# Side-chain swaps in a minibinder against Helper of Tim protein 13

The surface covered on Helper of Tim protein 13, from Saccharomycetaceae, combines a loop bearing histidines and a tryptophan with helices that expose hydrophobic and charged side chains. A 72-residue minibinder lays its second and third helices across it. All structures and binding effects described here are computed, not measured.

Target sequence: MEKAQIYGKLVDKESRCEHWHGPLDVIALRFKCCNGYYACYECHQELVPHVTERYNINDETVPLVICGVCKLEMSFAAYSDSLQCPNCRSQFNPGCKLHYDMYFMKDDEPENLR

Starting binder: QNHKMNTPLTEHEFQRYAKMFRRMAERTLRQFGRRRMMRIMRRKARYFYDFLGSEALYQELLKTIEEVAALQ

Backbone model:
């Protein structure tokens, strides 16, 4: 079975990059514009010349997150349910949720704060 | 109930969170305009503080909101 390729300014084989390389920084995220997994937003911005396009966060037609440890591809829902890989049980950095909206767009509620 | 992760931010993490927050604010400014961006991003800055526990970062994020608002 072929493994999906993870792109980025990688510093190891588990999707840690020059920008995010703590013990739990082990995911990559799929960008709609190129349909590829990048270790972080900044990696994508530094490596590609095209305008960034985002999948809807609830899109389940393709996997949106990949575990850098075991290469399991998963939906955002599966990723966010426990912040732990359902296959290899690696823990994911919970801080990523602070900027999910840079990676994915929400449905038709652009103003969900009030 | 699990323990809250209460690890201070490294300088590198501080700068990465601050940079991403600025990008979020700039996009929000383009999408919704100054007043709505400020309202949205002030709530997000509080959320960063509640999650990360960094007063220093929180103050930097509030300053960033004012700086981005001045771009319009």
């Amino acid at each position: 079975m072929e493994k999906a390729q993870i792109y980025g300014k990688l510093v190891d084989k588990e999707s840690r990059c020059e920008h995010w390389h703590g013990p739990l920084d082990v995911i990559a995220l799929r960008f709609k514009c190129c349909n590829g997994y990048y270790a972080c937003y900044e990696c994508h911005q530094e490596l590609v010349p095209h305008v960034t396009e985002r999948y809807n966060i609830n899109d389940e037609t393709v996997p949106l997150v990949i575990c850098g440890v075991c290469k399991l591809e998963m939906s955002f829902a599966a990723y966010s349910d426990s912040l732990q890989c359902p296959n290899c049980r690696s823990q994911f950095n919970p801080g990523c949720k602070l900027h999910y909206d840079m990676y994915f767009m929400k449905d038709d509620e652009p103003e969900n704060l009030r | 109930q699990n323990h809250k992760m209460n690890t201070p931010l490294t300088e590198h993490e501080f700068q990465r969170y601050a940079k991403m927050f600025r990008r979020m604010a700039e996009r929000t400014l383009r999408q919704f305009g100054r007043r709505r961006m400020m309202r949205i991003m002030r709530r997000k800055a509080r959320y960063f503080y509640d999650f990360l526990g960094s007063e220093a970062l929180y103050q930097e994020l509030l300053k960033t909101i004012e700086e981005v608002a001045a771009l319009q």

Swaps are always in the binder. Each design is built from and compared with the working design, the best so far.

## Design 1

Q: Arg23 in helix 2 touches target Tyr41 and forms a salt bridge with target Glu42, while Phe48 in helix 3 meets target Leu98. What do Arg23 to Leu and Phe48 to His do?

A: They are predicted to improve binding greatly, and both enter the working design. Leu23 keeps the tyrosine contact and His48 the leucine contact, while binder Arg16 takes over the salt bridge. Leucine may suit the aromatic ring better, though neither swap is tested alone.

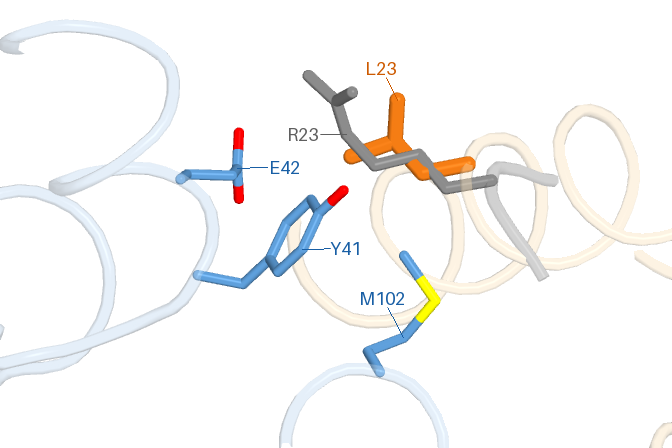
Arg23 to Leu near target Tyr41, Glu42 and Met102, with the old side chain gray, the new orange and target residues blue. In every panel, a dashed line is a polar contact in that particular model; the text follows the consensus of the predictions, so the two can differ.

## Design 2

Q: In helix 2, Arg16 contacts target His19, Trp20 and Glu42, Leu23 target Tyr41, and Met24 target His99 and Met102. What follows from Arg16 to Val, Leu23 to Ala and Met24 to Arg?

A: The design ranks far lower and cannot be placed reliably on the target. Trimming two side chains and adding charge beside a methionine probably undermines packing.

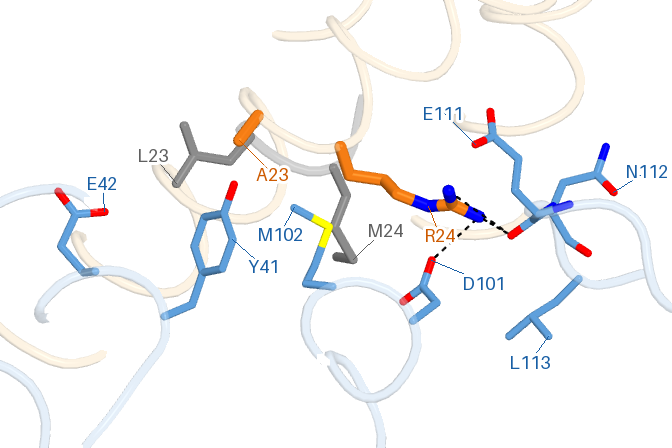
Met24 to Arg and Leu23 to Ala near target Tyr41, Asp101 and Met102.

## Design 3

Q: Phe51 in helix 3 rests against target Pro94, Gly95 and Leu98. How does Phe51 to Val fare with Arg16 to Lys and Met24 to Phe?

A: The calculation strongly disfavors them, and no dependable binding arrangement emerges. Charge and hydrophobic character are preserved, which suggests that shape matters.

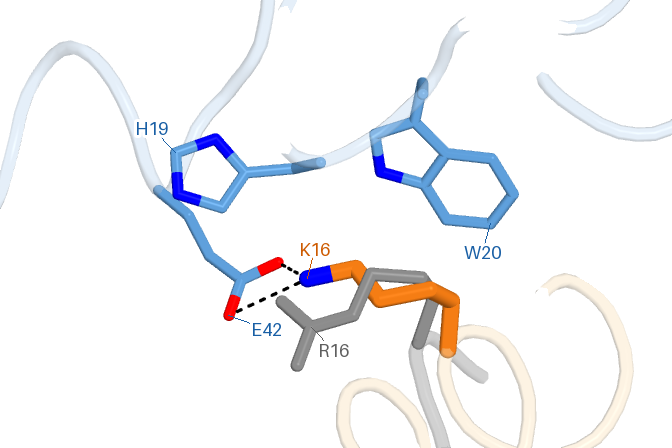
Arg16 to Lys beside target His19, Trp20 and Glu42.

## Design 4

Q: Met24 lies against target His99 and Met102, Phe32 grazes target Pro110, and Lys44 in helix 3 pairs with target Asp101. What about Met24 to Tyr, Phe32 to Trp and Lys44 to Tyr?

A: This is a much poorer predicted binder. Tyr24 hydrogen-bonds to target Asp101, Trp32 meets target Glu109 and Pro110, and Tyr44 bonds to the backbone of target Leu98. These additions apparently cannot replace the salt bridge and the methionine's fit.

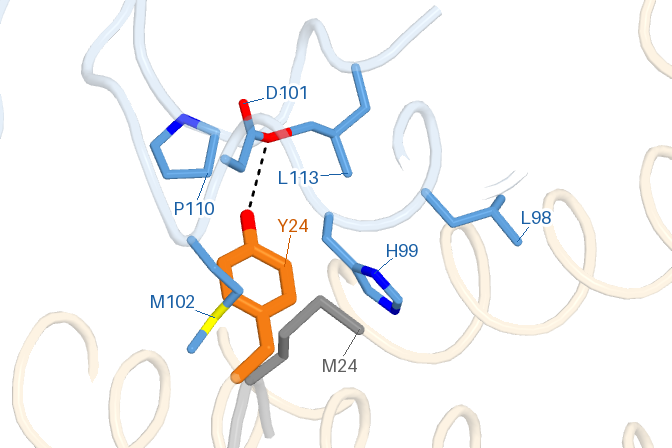
Met24 to Tyr among target His99, Asp101 and Met102.

## Design 5

Q: Tyr17 in helix 2 spans target Trp20, Leu98 and His99. What happens with Tyr17 to Thr, Arg16 to His and Met24 to Ile?

A: The set is predicted to be highly deleterious, leaving the binder's placement uncertain. Threonine may be too short to link the target's loop and helix, though the other swaps could contribute.

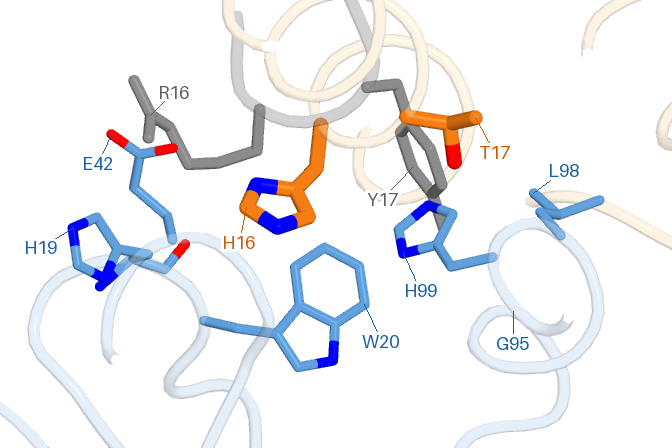
Arg16 to His and Tyr17 to Thr near target Trp20, Leu98 and His99.

## Design 6

Q: Along helix 2, Lys19 brushes target Glu42, and Arg27 touches target Met102 and bonds to the backbone of target Asp101. How do Lys19 to Thr, Arg27 to Glu and Tyr17 to Gln compare?

A: They rank far lower. Gln17 hydrogen-bonds to target His99 but loses the ring's packing, and Glu27 drops the backbone bond. Either loss could outweigh removing a positive charge near target Arg54.

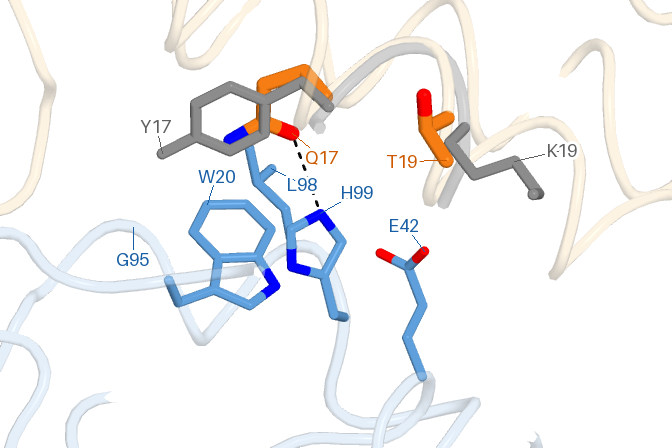
Tyr17 to Gln and Lys19 to Thr near target Trp20, Glu42 and His99.

## Design 7

Q: Arg16 and Tyr17 share target Trp20, while Gln31, late in helix 2, meets target Leu113. What comes of Arg16 to Val, Tyr17 to Glu and Gln31 to Val?

A: They are predicted to impair binding severely. Val16 and Glu17 still reach target Trp20, Glu17 bonds to target His99, and Val31 adds target Asn112. Position 17 loses target Leu98, however, and a carboxylate probably suits this partly hydrophobic site poorly.

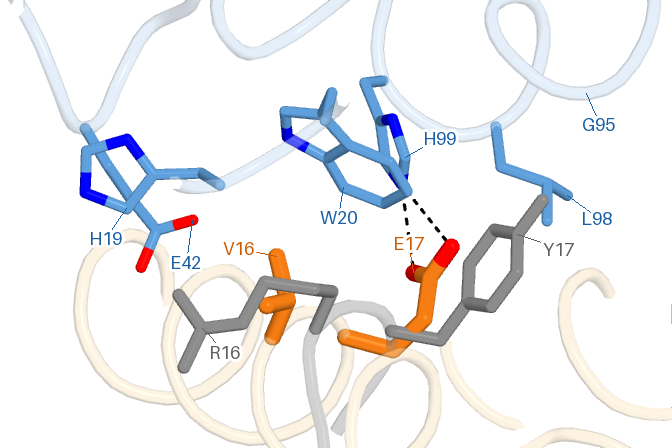
Tyr17 to Glu and Arg16 to Val near target Trp20, Leu98 and His99.

## Design 8

Q: Arg27 and Lys44 both engage target Asp101, and Gln31 touches target Leu113. What is the effect of Arg27 to Asp, Gln31 to Leu and Lys44 to Glu?

A: The design is heavily disfavored by the calculation and yields no trustworthy complex. Two new acids facing the target's aspartate would plausibly repel it.

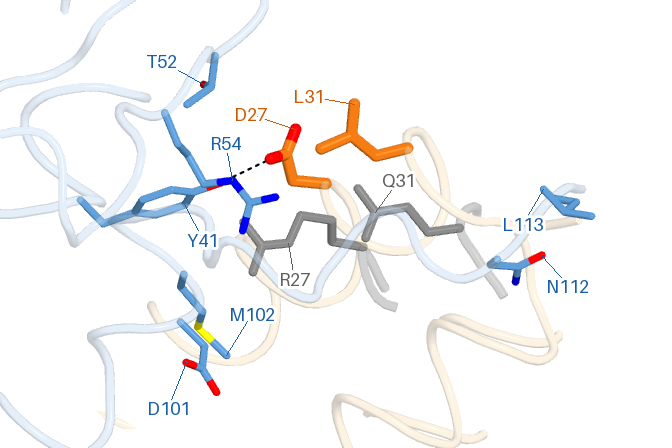
Arg27 to Asp and Gln31 to Leu near target Arg54, Asp101 and Leu113.

## Design 9

Q: Met20, midway along helix 2, sits among target Tyr41, His99 and Met102. How does Met20 to Arg do alongside Arg16 to Leu and Leu23 to Ile?

A: A far poorer predicted binder results. Arg20 pairs with target Glu42 and hydrogen-bonds to target His99 and Tyr103, but the binder shifts, parting His12 from target His21 and Arg27 from target Met102. Accommodating the charge may pull the helix out of place.

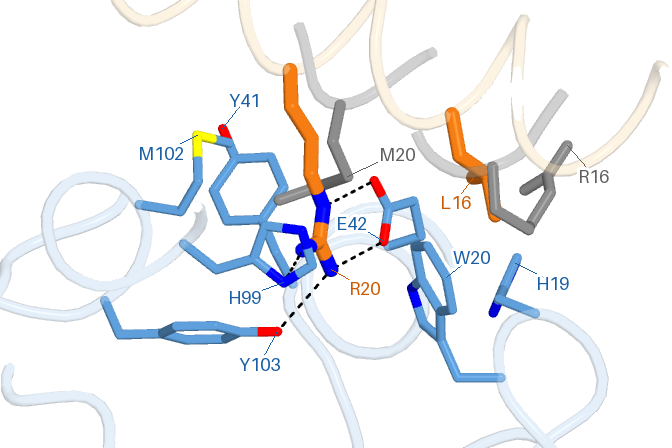
Met20 to Arg and Arg16 to Leu near target Glu42, His99 and Tyr103.

## Design 10

Q: Arg16 reaches the target's loop and Glu42, Phe32 skims target Pro110, and Ala56 in helix 4 has no lasting target contact. What about Arg16 to Gly, Phe32 to His and Ala56 to Glu?

A: The combination is predicted to be neutral and is not kept. The new residues make little or no contact, but binder Lys19 now meets target Glu42 and pairs with target Glu46, perhaps compensating for the arginine.

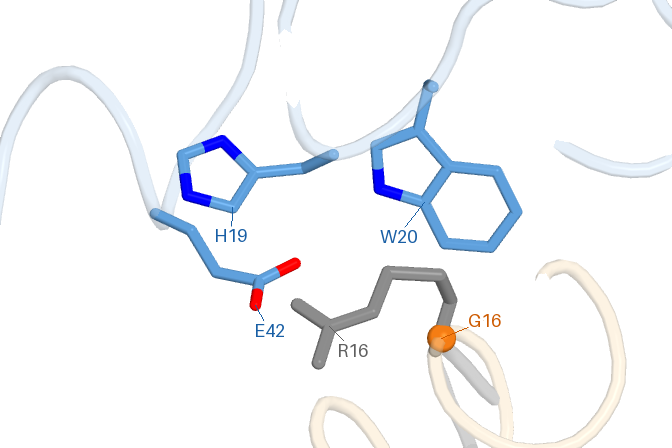
Arg16 to Gly beside target His19, Trp20 and Glu42.

## Design 11

Q: Tyr17 and, from helix 3, Leu52 both touch target Leu98. Where do Arg16 to Tyr, Tyr17 to Leu and Leu52 to Tyr leave the design?

A: It ranks much lower, without a well-defined position on the target. Leucine may not replace the flat ring at 17, or the new tyrosines may crowd the interface.

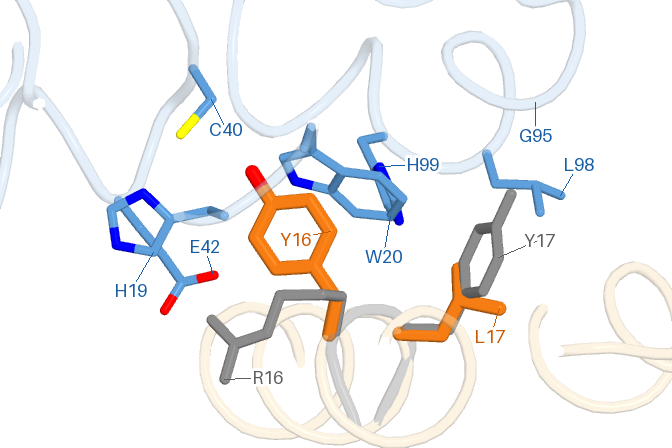
Arg16 to Tyr and Tyr17 to Leu, laid onto the working design's pose, near target Trp20, Leu98 and His99.

## Design 12

Q: Arg16 and Lys44 pair with target Glu42 and Asp101 respectively, and Gln31 meets target Leu113. What do Arg16 to Met, Gln31 to Arg and Lys44 to Arg bring?

A: They are predicted to impair binding. Arg44 keeps its salt bridge, whereas Met16 retains only the loop contacts. That lost charge pair, or Arg31 approaching the positive target Arg54, could be responsible.

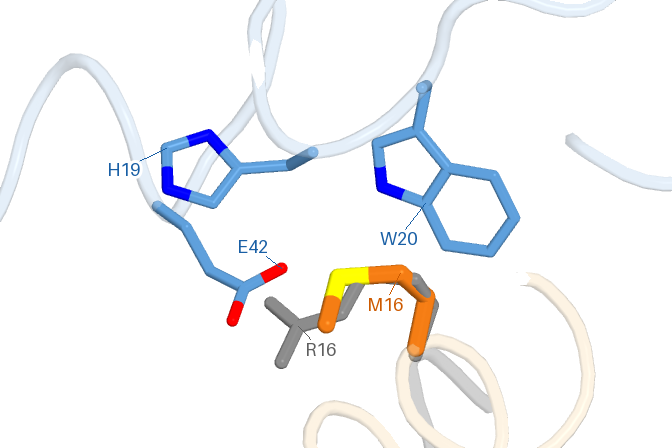
Arg16 to Met beside target His19, Trp20 and Glu42.

## Design 13

Q: Arg16 pairs with target Glu42, which Lys19 scarcely reaches, and Lys44 with target Asp101. How do Arg16 to Gly, Lys19 to Arg and Lys44 to Arg fare?

A: This is a better predicted binder and becomes the working design. Arg19 forms a salt bridge with target Glu42 and bonds to the backbone of target His19, while Arg44 keeps its partner. Binder His12 gains target Trp20 and a backbone bond to target His21. Glycine may make room at the loop while Arg19 supplies the charge, though their effects are not separated.

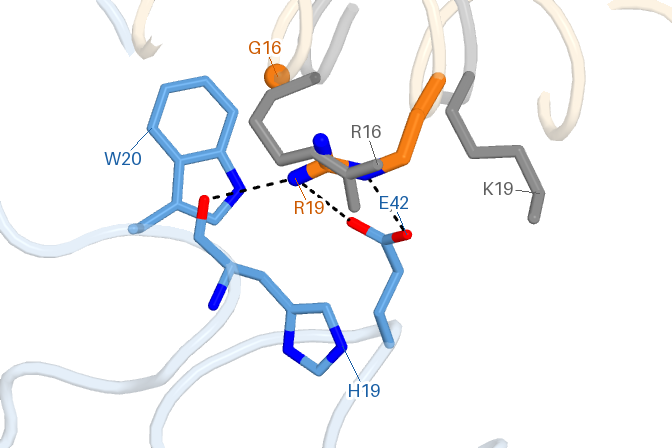
Lys19 to Arg and Arg16 to Gly beside target His19, Trp20 and Glu42.

## Design 14

Q: Leu23 now touches target Tyr41 and Glu42, Arg44 target Asp101, and Leu52 target Leu98. What follows from Leu23 to Val, Arg44 to Leu and Leu52 to Pro?

A: These swaps are predicted to be strongly deleterious. The binder docks differently, with Val23 near target Glu60 and Leu44 on target Ala78. The salt bridge is gone, and proline may distort helix 3.

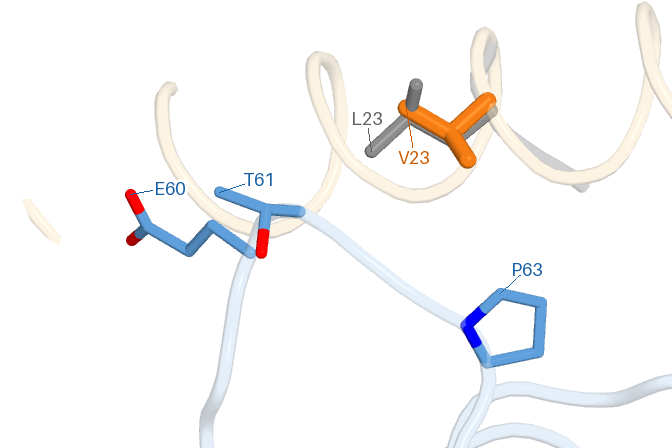
Leu23 to Val, with the old binder laid onto the new pose, near target Glu60, Thr61 and Pro63.

## Design 15

Q: Met20 contacts target Tyr41, His99 and Met102, while Tyr47 in helix 3 only grazes target Leu98. What about Met20 to Ile and Tyr47 to Gln?

A: The design ranks about the same and is not kept. Both positions retain their contacts, suggesting that isoleucine can stand in at 20 and that the ring at 47 adds little.

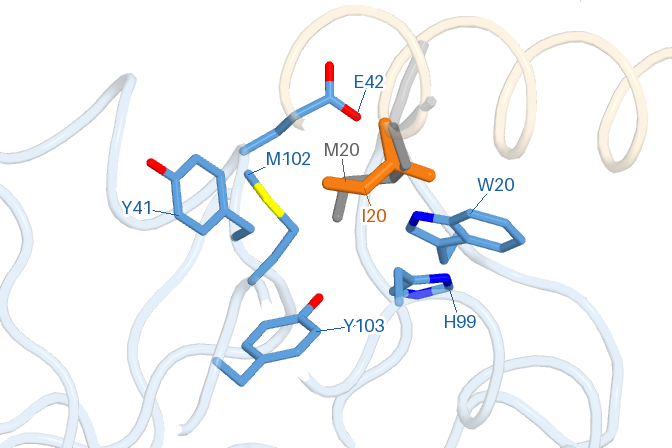
Met20 to Ile among target Tyr41, His99 and Met102.

## Design 16

Q: Early in helix 2, His12 lies against target Trp20 and His21, and Gly16 hardly reaches that tryptophan. What happens with His12 to Gln, Gly16 to Glu and Met20 to Phe?

A: The calculation disfavors them sharply and settles on no convincing complex. Glu16 might repel target Glu42, and a rigid ring might overfill the site at 20.

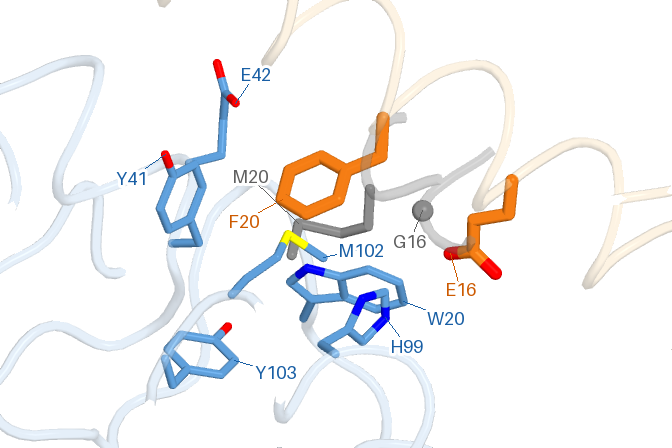
Met20 to Phe and Gly16 to Glu near target Trp20, Tyr41 and Glu42.

## Design 17

Q: His12 holds the target's loop, Leu23 meets target Tyr41 and Glu42, and Tyr47 brushes target Leu98. How do His12 to Arg, Leu23 to Val and Tyr47 to Ile compare?

A: They make a much poorer predicted binder. Arg12 hydrogen-bonds to target His21 without the histidine's packing, Val23 keeps only target Tyr41, and Ile47 stays marginal. Looser packing at 12 and 23 is a likely cause.

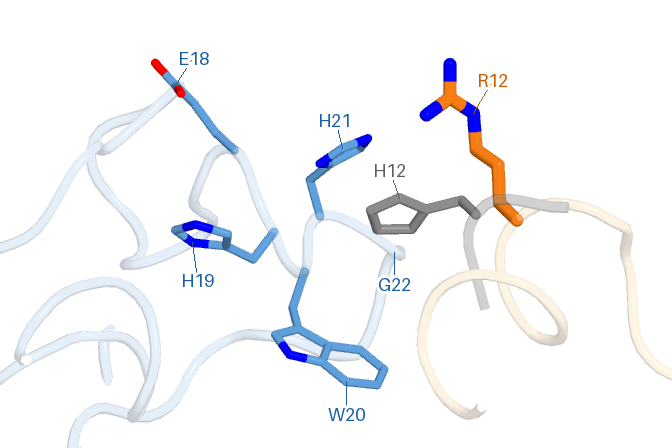
His12 to Arg beside target His19, Trp20 and His21.

## Design 18

Q: With Gly16 just reaching target Trp20, and Leu23 on target Tyr41 and Glu42, what do Gly16 to Val and Leu23 to His do?

A: The pair ranks far lower. Val16 presses against target Trp20 and His23 adds a hydrogen bond to target Glu42, but binder His12 loses its tryptophan contact and backbone bond. Bulk at 16 may push the loop away, and histidine may fit less well at 23.

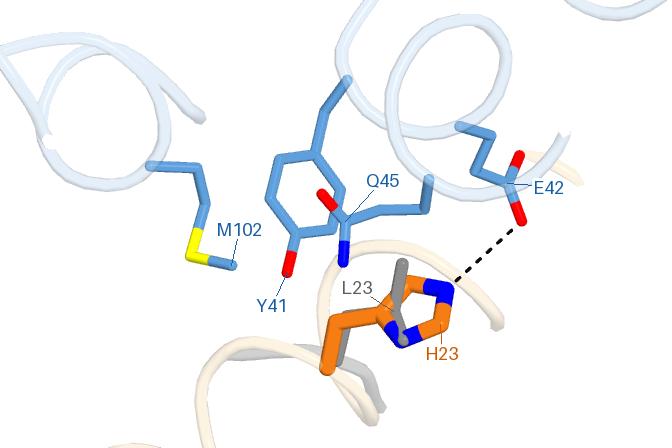
Leu23 to His near target Tyr41, Glu42 and Gln45.

## What this target wants from a binder

Design 13 is the best overall and ranks far higher than the start. It carries Arg16 to Gly, Lys19 to Arg, Arg23 to Leu, Lys44 to Arg and Phe48 to His.

Final binder: QNHKMNTPLTEHEFQGYARMFRLMAERTLRQFGRRRMMRIMRRRARYHYDFLGSEALYQELLKTIEEVAALQ

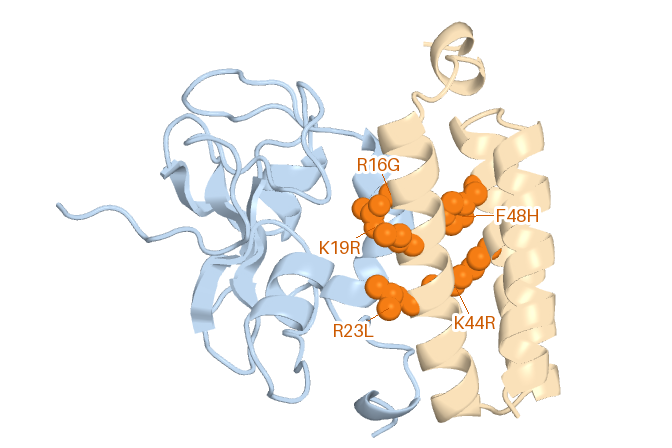
The final complex, with the target pale blue, the binder pale orange and side chains that differ from the start as orange spheres.

Because swaps always come in groups, single-position preferences are inferences. The predictions favor a largely hydrophobic face on helix 2: aromatic Tyr17 across target Trp20, Leu98 and His99, then methionine or isoleucine at 20, Leu23 and Met24, together covering target Tyr41, His99 and Met102. From helix 3, His48, Phe51 and Leu52 surround target Leu98.

Around this core, they favor positive residues facing the target's acids, with Arg19 at target Glu42 and both Arg27 and Arg44 at target Asp101. His12 suits the loop, with glycine at 16 once Arg19 supplies the charge. The predictions argue against charges at 17, 20 or 24, rings at 20 or 24, smaller side chains at 23, acids facing target Asp101 and proline in helix 3. Extra hydrogen bonds are not expected to make up for disturbed packing.